Substitutions in a minibinder against a dioxygenase ferredoxin

The target was the 3-phenylpropionate/trans-cinnamate dioxygenase ferredoxin component from Marinagarivorans.

Target sequence: MAFYALAKTNELTEGFKRSIKLPSIAVLIFVHENELYIIEDRCPHMDIPLVTGTLEASGDEGAIRCRAHGIAFNLATGKAEGMWADTLNCLNAFVPVYRDYTVGIDIDDADEDRE

Starting binder sequence: QRPLSKAERQDESLVQLFQPREGFLRLFRKAAREEGVSIRELRRMARNDRDKEVIRIIRRIARKLEKRVSPKEADLARVVRLNARRFVKILRRQ

Predicted starting complex, target first:
Amino acid sequence: MAFYALAKTNELTEGFKRSIKLPSIAVLIFVHENELYIIEDRCPHMDIPLVTGTLEASGDEGAIRCRAHGIAFNLATGKAEGMWADTLNCLNAFVPVYRDYTVGIDIDDADEDRE
Amino acid sequence: QRPLSKAERQDESLVQLFQPREGFLRLFRKAAREEGVSIRELRRMARNDRDKEVIRIIRRIARKLEKRVSPKEADLARVVRLNARRFVKILRRQ
Repeated sequence: MAFYALAKTNELTEGFKRSIKLPSIAVLIFVHENELYIIEDRCPHMDIPLVTGTLEASGDEGAIRCRAHGIAFNLATGKAEGMWADTLNCLNAFVPVYRDYTVGIDIDDADEDRE
Repeated sequence: QRPLSKAERQDESLVQLFQPREGFLRLFRKAAREEGVSIRELRRMARNDRDKEVIRIIRRIARKLEKRVSPKEADLARVVRLNARRFVKILRRQ
């Protein structure tokens, strides 16, 4: 288990967005419609970085749309929207960890794929 | 005793904000009372599929606190506001 700091809490204003390369994965941390999200910076379709995508409203839940093929993913469930829902994996989402004015994630190298 | 899951361990940083001995909880509870609601009522609402209402109330309370408390407590209020959906899930579990 290792903690990776991603941002200071005072940076987390509406529209904040940052892609960070960690040793095994890239993560995208962002604020959209008053909520903080941390996901793997990789579209489940073709592994395109989601940082280049578009953040959209989707009812009360929001969505992120991949730039390459226009596939949107619901931010509350991680599921692809529309016809892609049954064929694509969900977004790989992380729970924020807060330490002393800092937000980050814990990554468990031995147990990453069993969540 | 079973070990905590990865998700349970990661939620702990947010759960700590609402420990009885934490000064922030006292401030949050006072501000909630000013909005006409208790933490017990928020939990009841979360358990009855009223998530959107709870989210709005949590954000409103937190936003008020950000403007009127010390820098340390304002930071904690910001954390609560930005994680309101996650706090609804925590309330429902307890």

All structures and effects on binding were predicted by computer, and none was measured.

Variant 1. The first substitutions were Phe18Ile + Asn48Glu + Ile57Leu, which were predicted to help binding. These positions, in binder helices 1, 3 and 4, made no lasting contact with the target before or after. Elsewhere, binder Ser13 settled against target Val97 and Tyr98, and binder Leu17 against target Asp100, while the backbones of binder Ala84 and Arg85 lost their hydrogen bonds to target Glu35. The benefit may have come indirectly, through better seating of helix 1, but no single substitution could be credited. This variant became the working design.

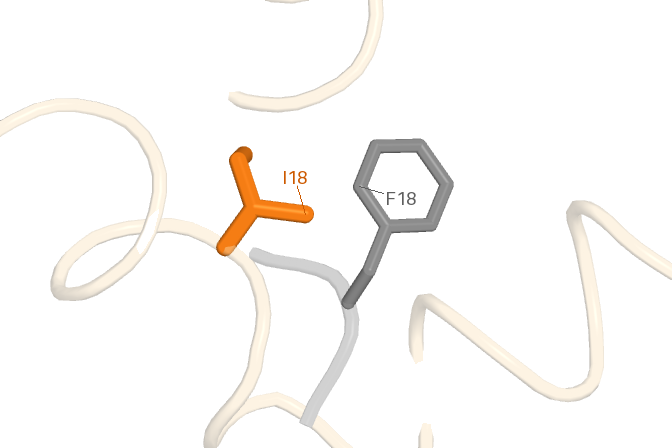
Phe18Ile, with the old binder laid onto the new pose and no target residue near enough to draw; close-ups show old side chains in gray, new ones in orange and target residues in blue. These views use one predicted model apiece and draw its polar contacts as dashes; the text goes by what most predictions agree on, which may be fewer bonds.

Variant 2. Asp75Glu was likely a large setback. In binder helix 5, Asp75 had hydrogen-bonded to target Thr9 and the backbone of Asn10, and lay against both residues and Tyr101. Glutamate kept the Thr9 bond and the Tyr101 contact but lost the rest, and binder Leu17 left target Asp100. Since the charge was unchanged, the extra methylene probably carried the carboxylate too far for this small polar site. Asp75 was retained.

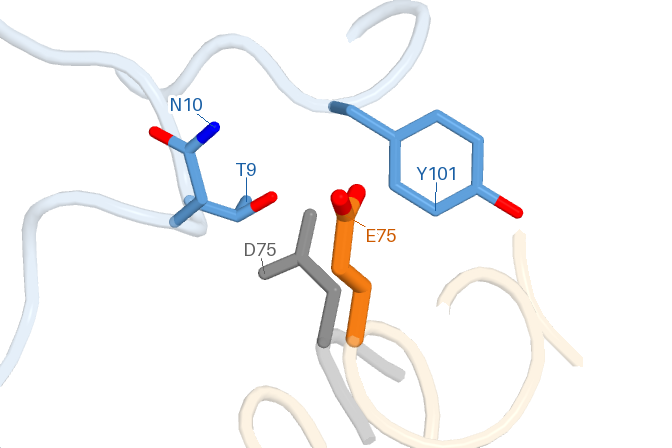
Asp75Glu beside target Thr9, Asn10 and Tyr101.

Variant 3. With Gln19Lys, the predicted association with the target seemed to hold. Neither side chain at this helix 1 position engaged the target, so the added positive charge apparently found no partner. The substitution was not carried forward.

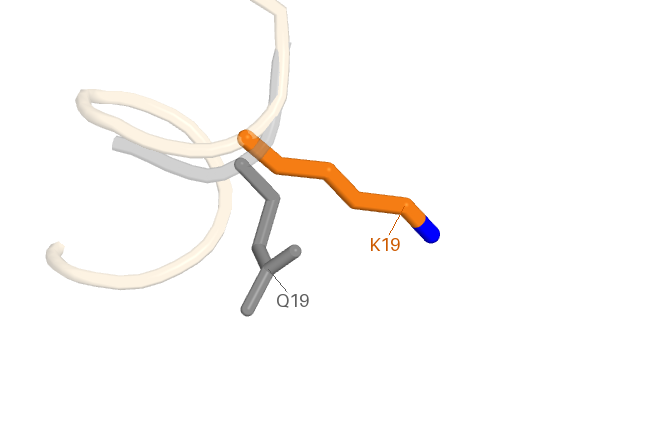
Gln19Lys, with no target residue close enough to draw.

Variant 4. Carrying Lys6Ala, the binder was essentially unchanged in predicted binding relative to the working design. Lys6, early in helix 1, had no persistent target contact at this stage, and alanine made none, which may explain why the long charged side chain was dispensable. The working design kept its lysine.

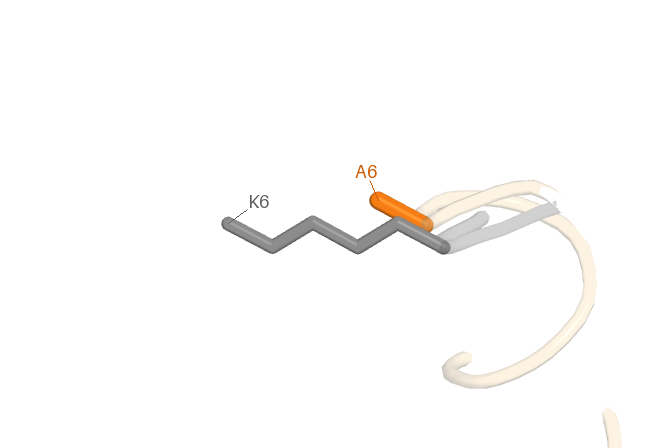
Lys6Ala, with no target residue within drawing range.

Variant 5. Next came Arg59His + Leu76Trp + Leu82Gly, which hurt predicted binding severely. Leu82, in binder helix 5, had nestled among target Leu12, Val31, Asn34 and Glu35. Glycine preserved only the backbone hydrogen bond to target Leu36. In helix 4, His59 replaced arginine's salt bridge to target Glu35 with a hydrogen bond and lost the bond to the Asn34 backbone. Trp76 touched target Tyr101, as leucine had. An emptied hydrophobic site and a lost charge pair were both plausible causes, but their effects could not be separated. None of the substitutions was kept.

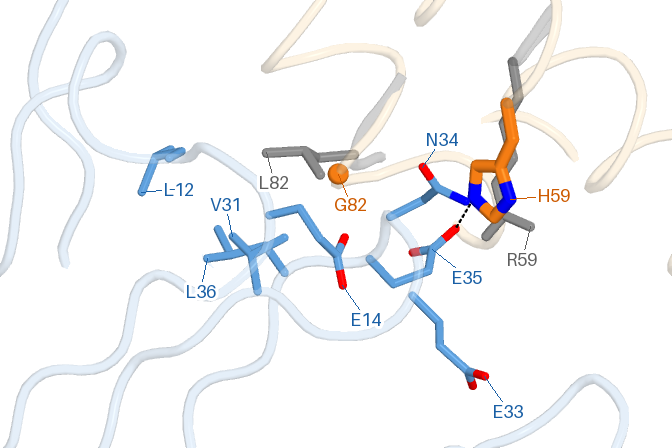
Leu82Gly and Arg59His with target residues including Leu12, Val31, Asn34, Glu35 and Leu36.

Variant 6. Arg56Ile + Val79Leu + Leu82Met was likely a major setback as well. The binder could not be placed reliably on the target, so no new contacts could be read. Binder Arg56 had made no regular contact, whereas Val79 had rested on target Thr9 and Tyr98, and Leu82 had filled the site by target Leu12 and Val31. Both helix 5 replacements remained hydrophobic, hinting that size and shape mattered on this face, although any of the three changes could have contributed. The variant was dropped.

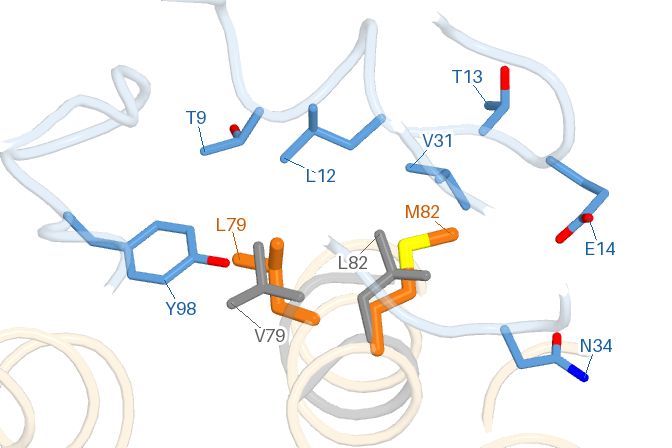
Leu82Met and Val79Leu with target residues including Thr9, Leu12, Val31, Asn34 and Tyr98.

Variant 7. With Arg56Ala, the modelled association appeared about the same. Neither arginine nor alanine at this helix 4 position held a contact with the target. The arginine thus seemed unnecessary, which pointed toward the helix 5 changes in variant 6 without clearing isoleucine at position 56. The working design stayed as it was.

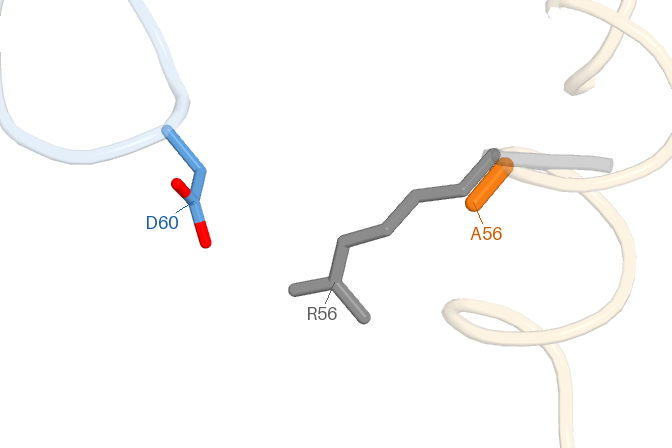
Arg56Ala near target Asp60.

Variant 8. Carrying Leu82Glu, the binder was greatly impaired in predicted binding compared with the working design. No dependable bound arrangement emerged. Leucine had covered the nonpolar side chains of target Leu12 and Val31, and a carboxylate there would probably be costly to bury and be repelled by nearby target Glu35. This single substitution showed that a change at position 82 was enough to undo the modelled interface. Leu82 was retained.

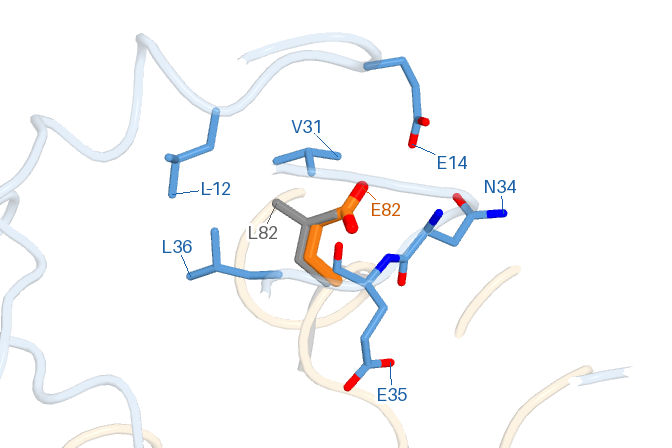
Leu82Glu laid onto the earlier design's pose, with target residues including Leu12, Val31, Asn34 and Glu35.

Variant 9. The next substitution, Gln10Tyr, was predicted to help binding. In binder helix 1, glutamine had touched only target Val95, while tyrosine reached both Val95 and Pro96. An aromatic ring offers a broad face to valine and proline, which probably suited this nonpolar stretch of loop. Nearby, binder Lys6 gained contact with target Val95, and binder Arg9 formed a salt bridge with target Asp106. The gain came despite the loss of hydrogen bonds from binder Leu82 and Arg86 to the backbones of target Leu36 and Pro96, respectively. Tyr10 joined the working design.

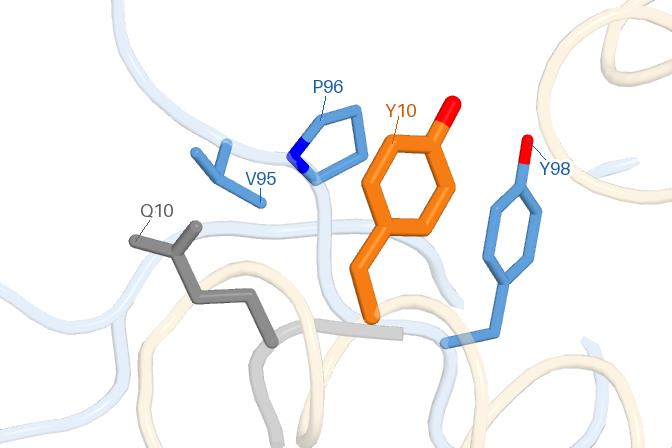
Gln10Tyr beside target Val95, Pro96 and Tyr98.

Variant 10. Leu14Pro + Leu76Ala + Arg81Trp was likely a large step backward, and the prediction gave no trustworthy placement of the binder. Previously, binder Leu14 had leaned on target Tyr98, Leu76 on target Tyr101, and Arg81 had hydrogen-bonded to target Asn34. Proline could have distorted helix 1, alanine offered less surface to a tyrosine ring, and tryptophan was a bulky substitute for a flexible polar side chain. Which mattered most was unresolved, and all three were discarded.

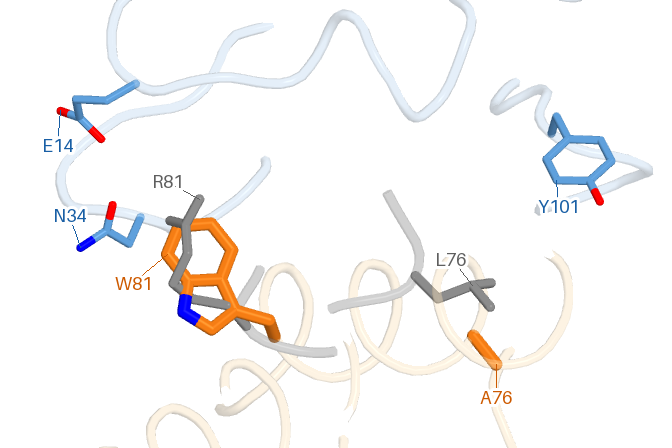
Arg81Trp and Leu76Ala with target Glu14, Asn34 and Tyr101.

Variant 11. With Ile58Leu, the computed association seemed to hold steady. This helix 4 position had no sustained target contact with either isomer. Binder Arg21 lost its hydrogen bond to target Tyr101, suggesting that this bond was not essential. The substitution was not adopted.

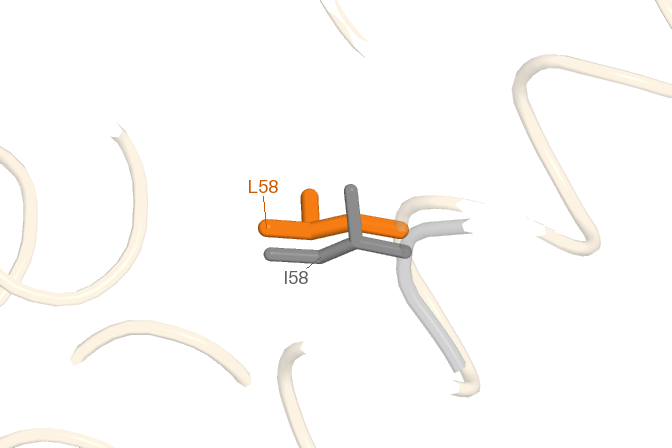
Ile58Leu, with no target residue near enough to show.

Variant 12. Carrying Asn83Tyr, the binder was predicted to bind far less well than the working design. Asn83, in helix 5, had both touched and hydrogen-bonded to target Tyr98. Tyrosine lay against target Pro96 instead, and the binder shifted. Binder Lys6, Arg9 and Ser13 lost their contacts with target Val95, Asp106 and Val97, respectively, and gains such as the restored backbone bond between binder Leu82 and target Leu36 did not compensate. The ring was probably too large for a site suited to a small amide. Asn83 stayed.

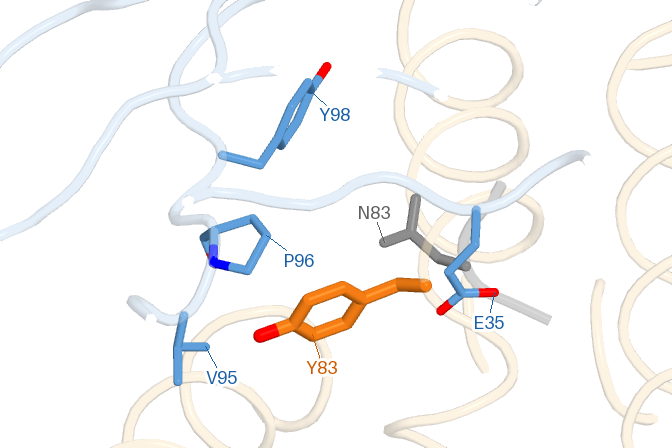
Asn83Tyr with target Glu35, Val95, Pro96 and Tyr98.

Variant 13. Tyr10Ile + Ser13Gly + Leu76Ile came next and badly hurt predicted binding. Binder Ile10 kept target Val95 but no longer reached Pro96. Gly13 lost serine's contacts with target Val97 and Tyr98, including the hydrogen bond to the Tyr98 backbone, and Ile76 came away from target Tyr101. The binder shifted, and its Arg9 lost the salt bridge to target Asp106. Every substitution removed contact, so the damage may have been shared. The working design was kept.

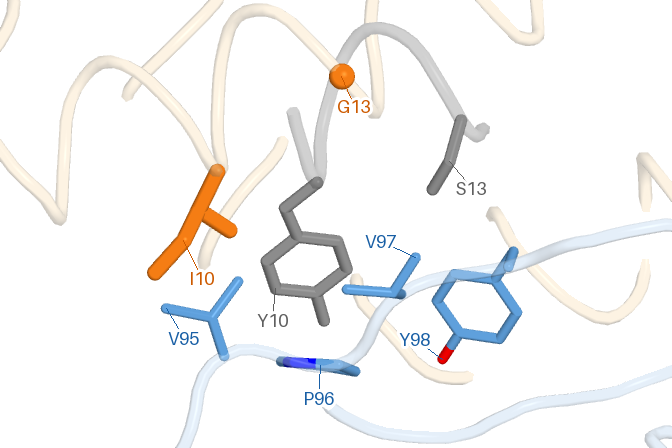
Tyr10Ile and Ser13Gly along target Val95, Pro96, Val97 and Tyr98.

Variant 14. Leu14Glu + Arg21Tyr + Leu82Phe was likely a severe setback, with the binder modelled in a different orientation. Binder Glu14 gave up leucine's contact with target Tyr98 and only grazed target Leu75 and Ala76. Tyr21, in a binder loop, lost arginine's hydrogen bond to target Tyr101. Phe82 still met target Leu12, Val31 and Asn34 and bonded to the Leu36 backbone, but lost Glu35. Replacing a nonpolar partner of Tyr98 with a charge may have dislodged helix 1, though the other changes could not be excluded. None was carried forward.

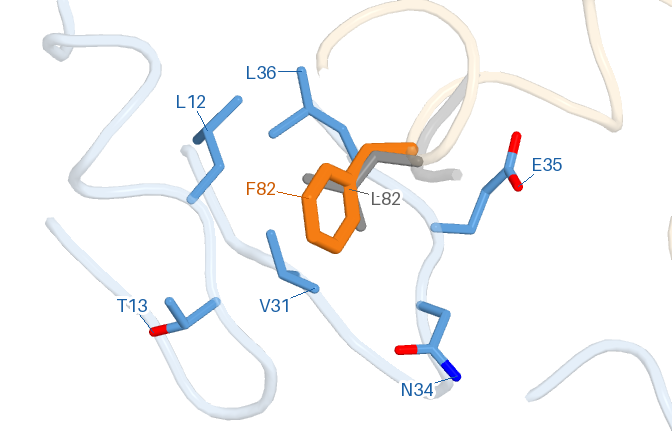
Leu82Phe with target residues including Leu12, Val31, Asn34, Glu35 and Leu36.

Variant 15. With Arg9Val + Leu76Tyr + Arg78Trp, the predicted association seemed to deteriorate sharply, and the binder's position became uncertain. Valine could not reproduce the salt bridge from binder Arg9 to target Asp106. In helix 5, Leu76 had lain against target Tyr101 and Arg78 against target Leu12, and two large rings may have crowded that face. These remained inferences without a reliable structure, and the variant was set aside.

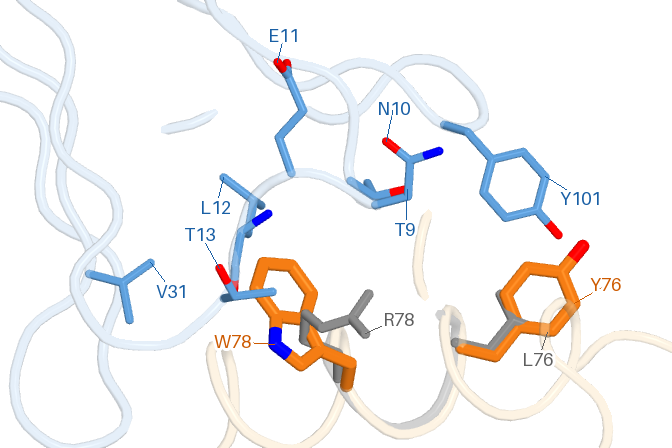
Arg78Trp and Leu76Tyr laid onto the earlier design's pose, with target residues including Thr9, Leu12 and Tyr101.

Variant 16. Carrying Leu17Tyr, the binder was impaired in predicted binding relative to the working design. In helix 1, leucine had touched target Asp100 and Tyr101. Tyrosine kept Tyr101 and exchanged Asp100 for Tyr98 and Arg99. Meanwhile, binder Ser13 lost its close fit against target Tyr98, binder Arg21 its bond to target Tyr101, and binder Asp75 its fit against target Asn10. The larger ring apparently made its contacts at its neighbours' expense. Leu17 was retained.

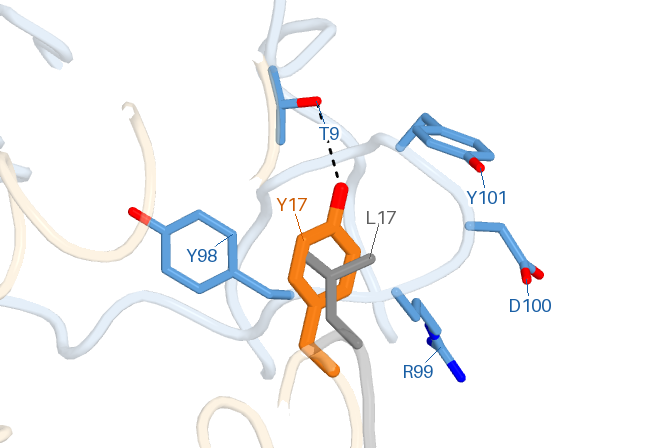
Leu17Tyr with target Thr9, Tyr98, Arg99, Asp100 and Tyr101.

The best design overall was variant 9, which carried Gln10Tyr + Phe18Ile + Asn48Glu + Ile57Leu. It was predicted to bind far better than the starting binder, and its interface was modelled with confidence.

Final binder sequence: QRPLSKAERYDESLVQLIQPREGFLRLFRKAAREEGVSIRELRRMAREDRDKEVIRLIRRIARKLEKRVSPKEADLARVVRLNARRFVKILRRQ

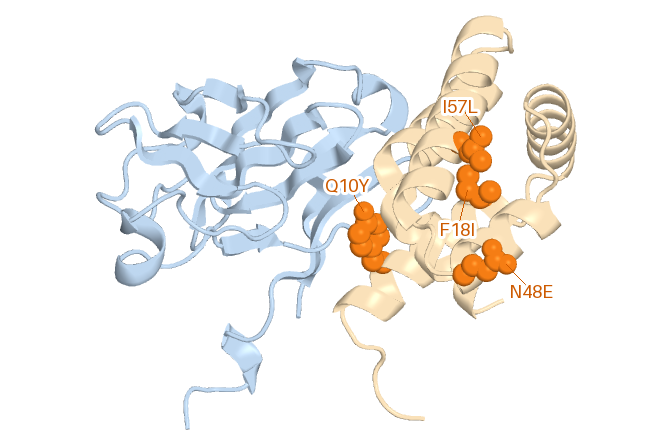
The whole final complex, with the target in pale blue, the binder in pale orange and side chains that differ from the start as orange spheres.

The predictions favored a binder that covered target Val95 to Tyr101 with helix 1 and fitted helix 5 closely between Tyr98 and the patch around Leu12 and Val31. Single substitutions gave the clearest preferences: an aromatic ring at binder position 10 over target Val95 and Pro96, leucine at 17 by target Asp100 and Tyr101, a short carboxylate at 75 by target Thr9 and Asn10, nonpolar leucine at 82 against target Leu12 and Val31, and a small amide at 83 bonded to target Tyr98.

With less certainty, because they were changed only in combination, the predictions favored keeping binder Ser13 for the target Tyr98 backbone, compact hydrophobic Leu14, Leu76 and Val79 against the target's tyrosines, and Arg9, Arg59 and Arg81 opposite target Asp106, Glu35 and Asn34. Binder positions 6, 19, 56 and 58 tolerated the single changes tried, without gain. The predictions argued against a negative charge at 82, a longer acid at 75 and bulky rings at 17 or 83. Added bulk paid off only at position 10, where the target appeared to have nonpolar surface left to cover.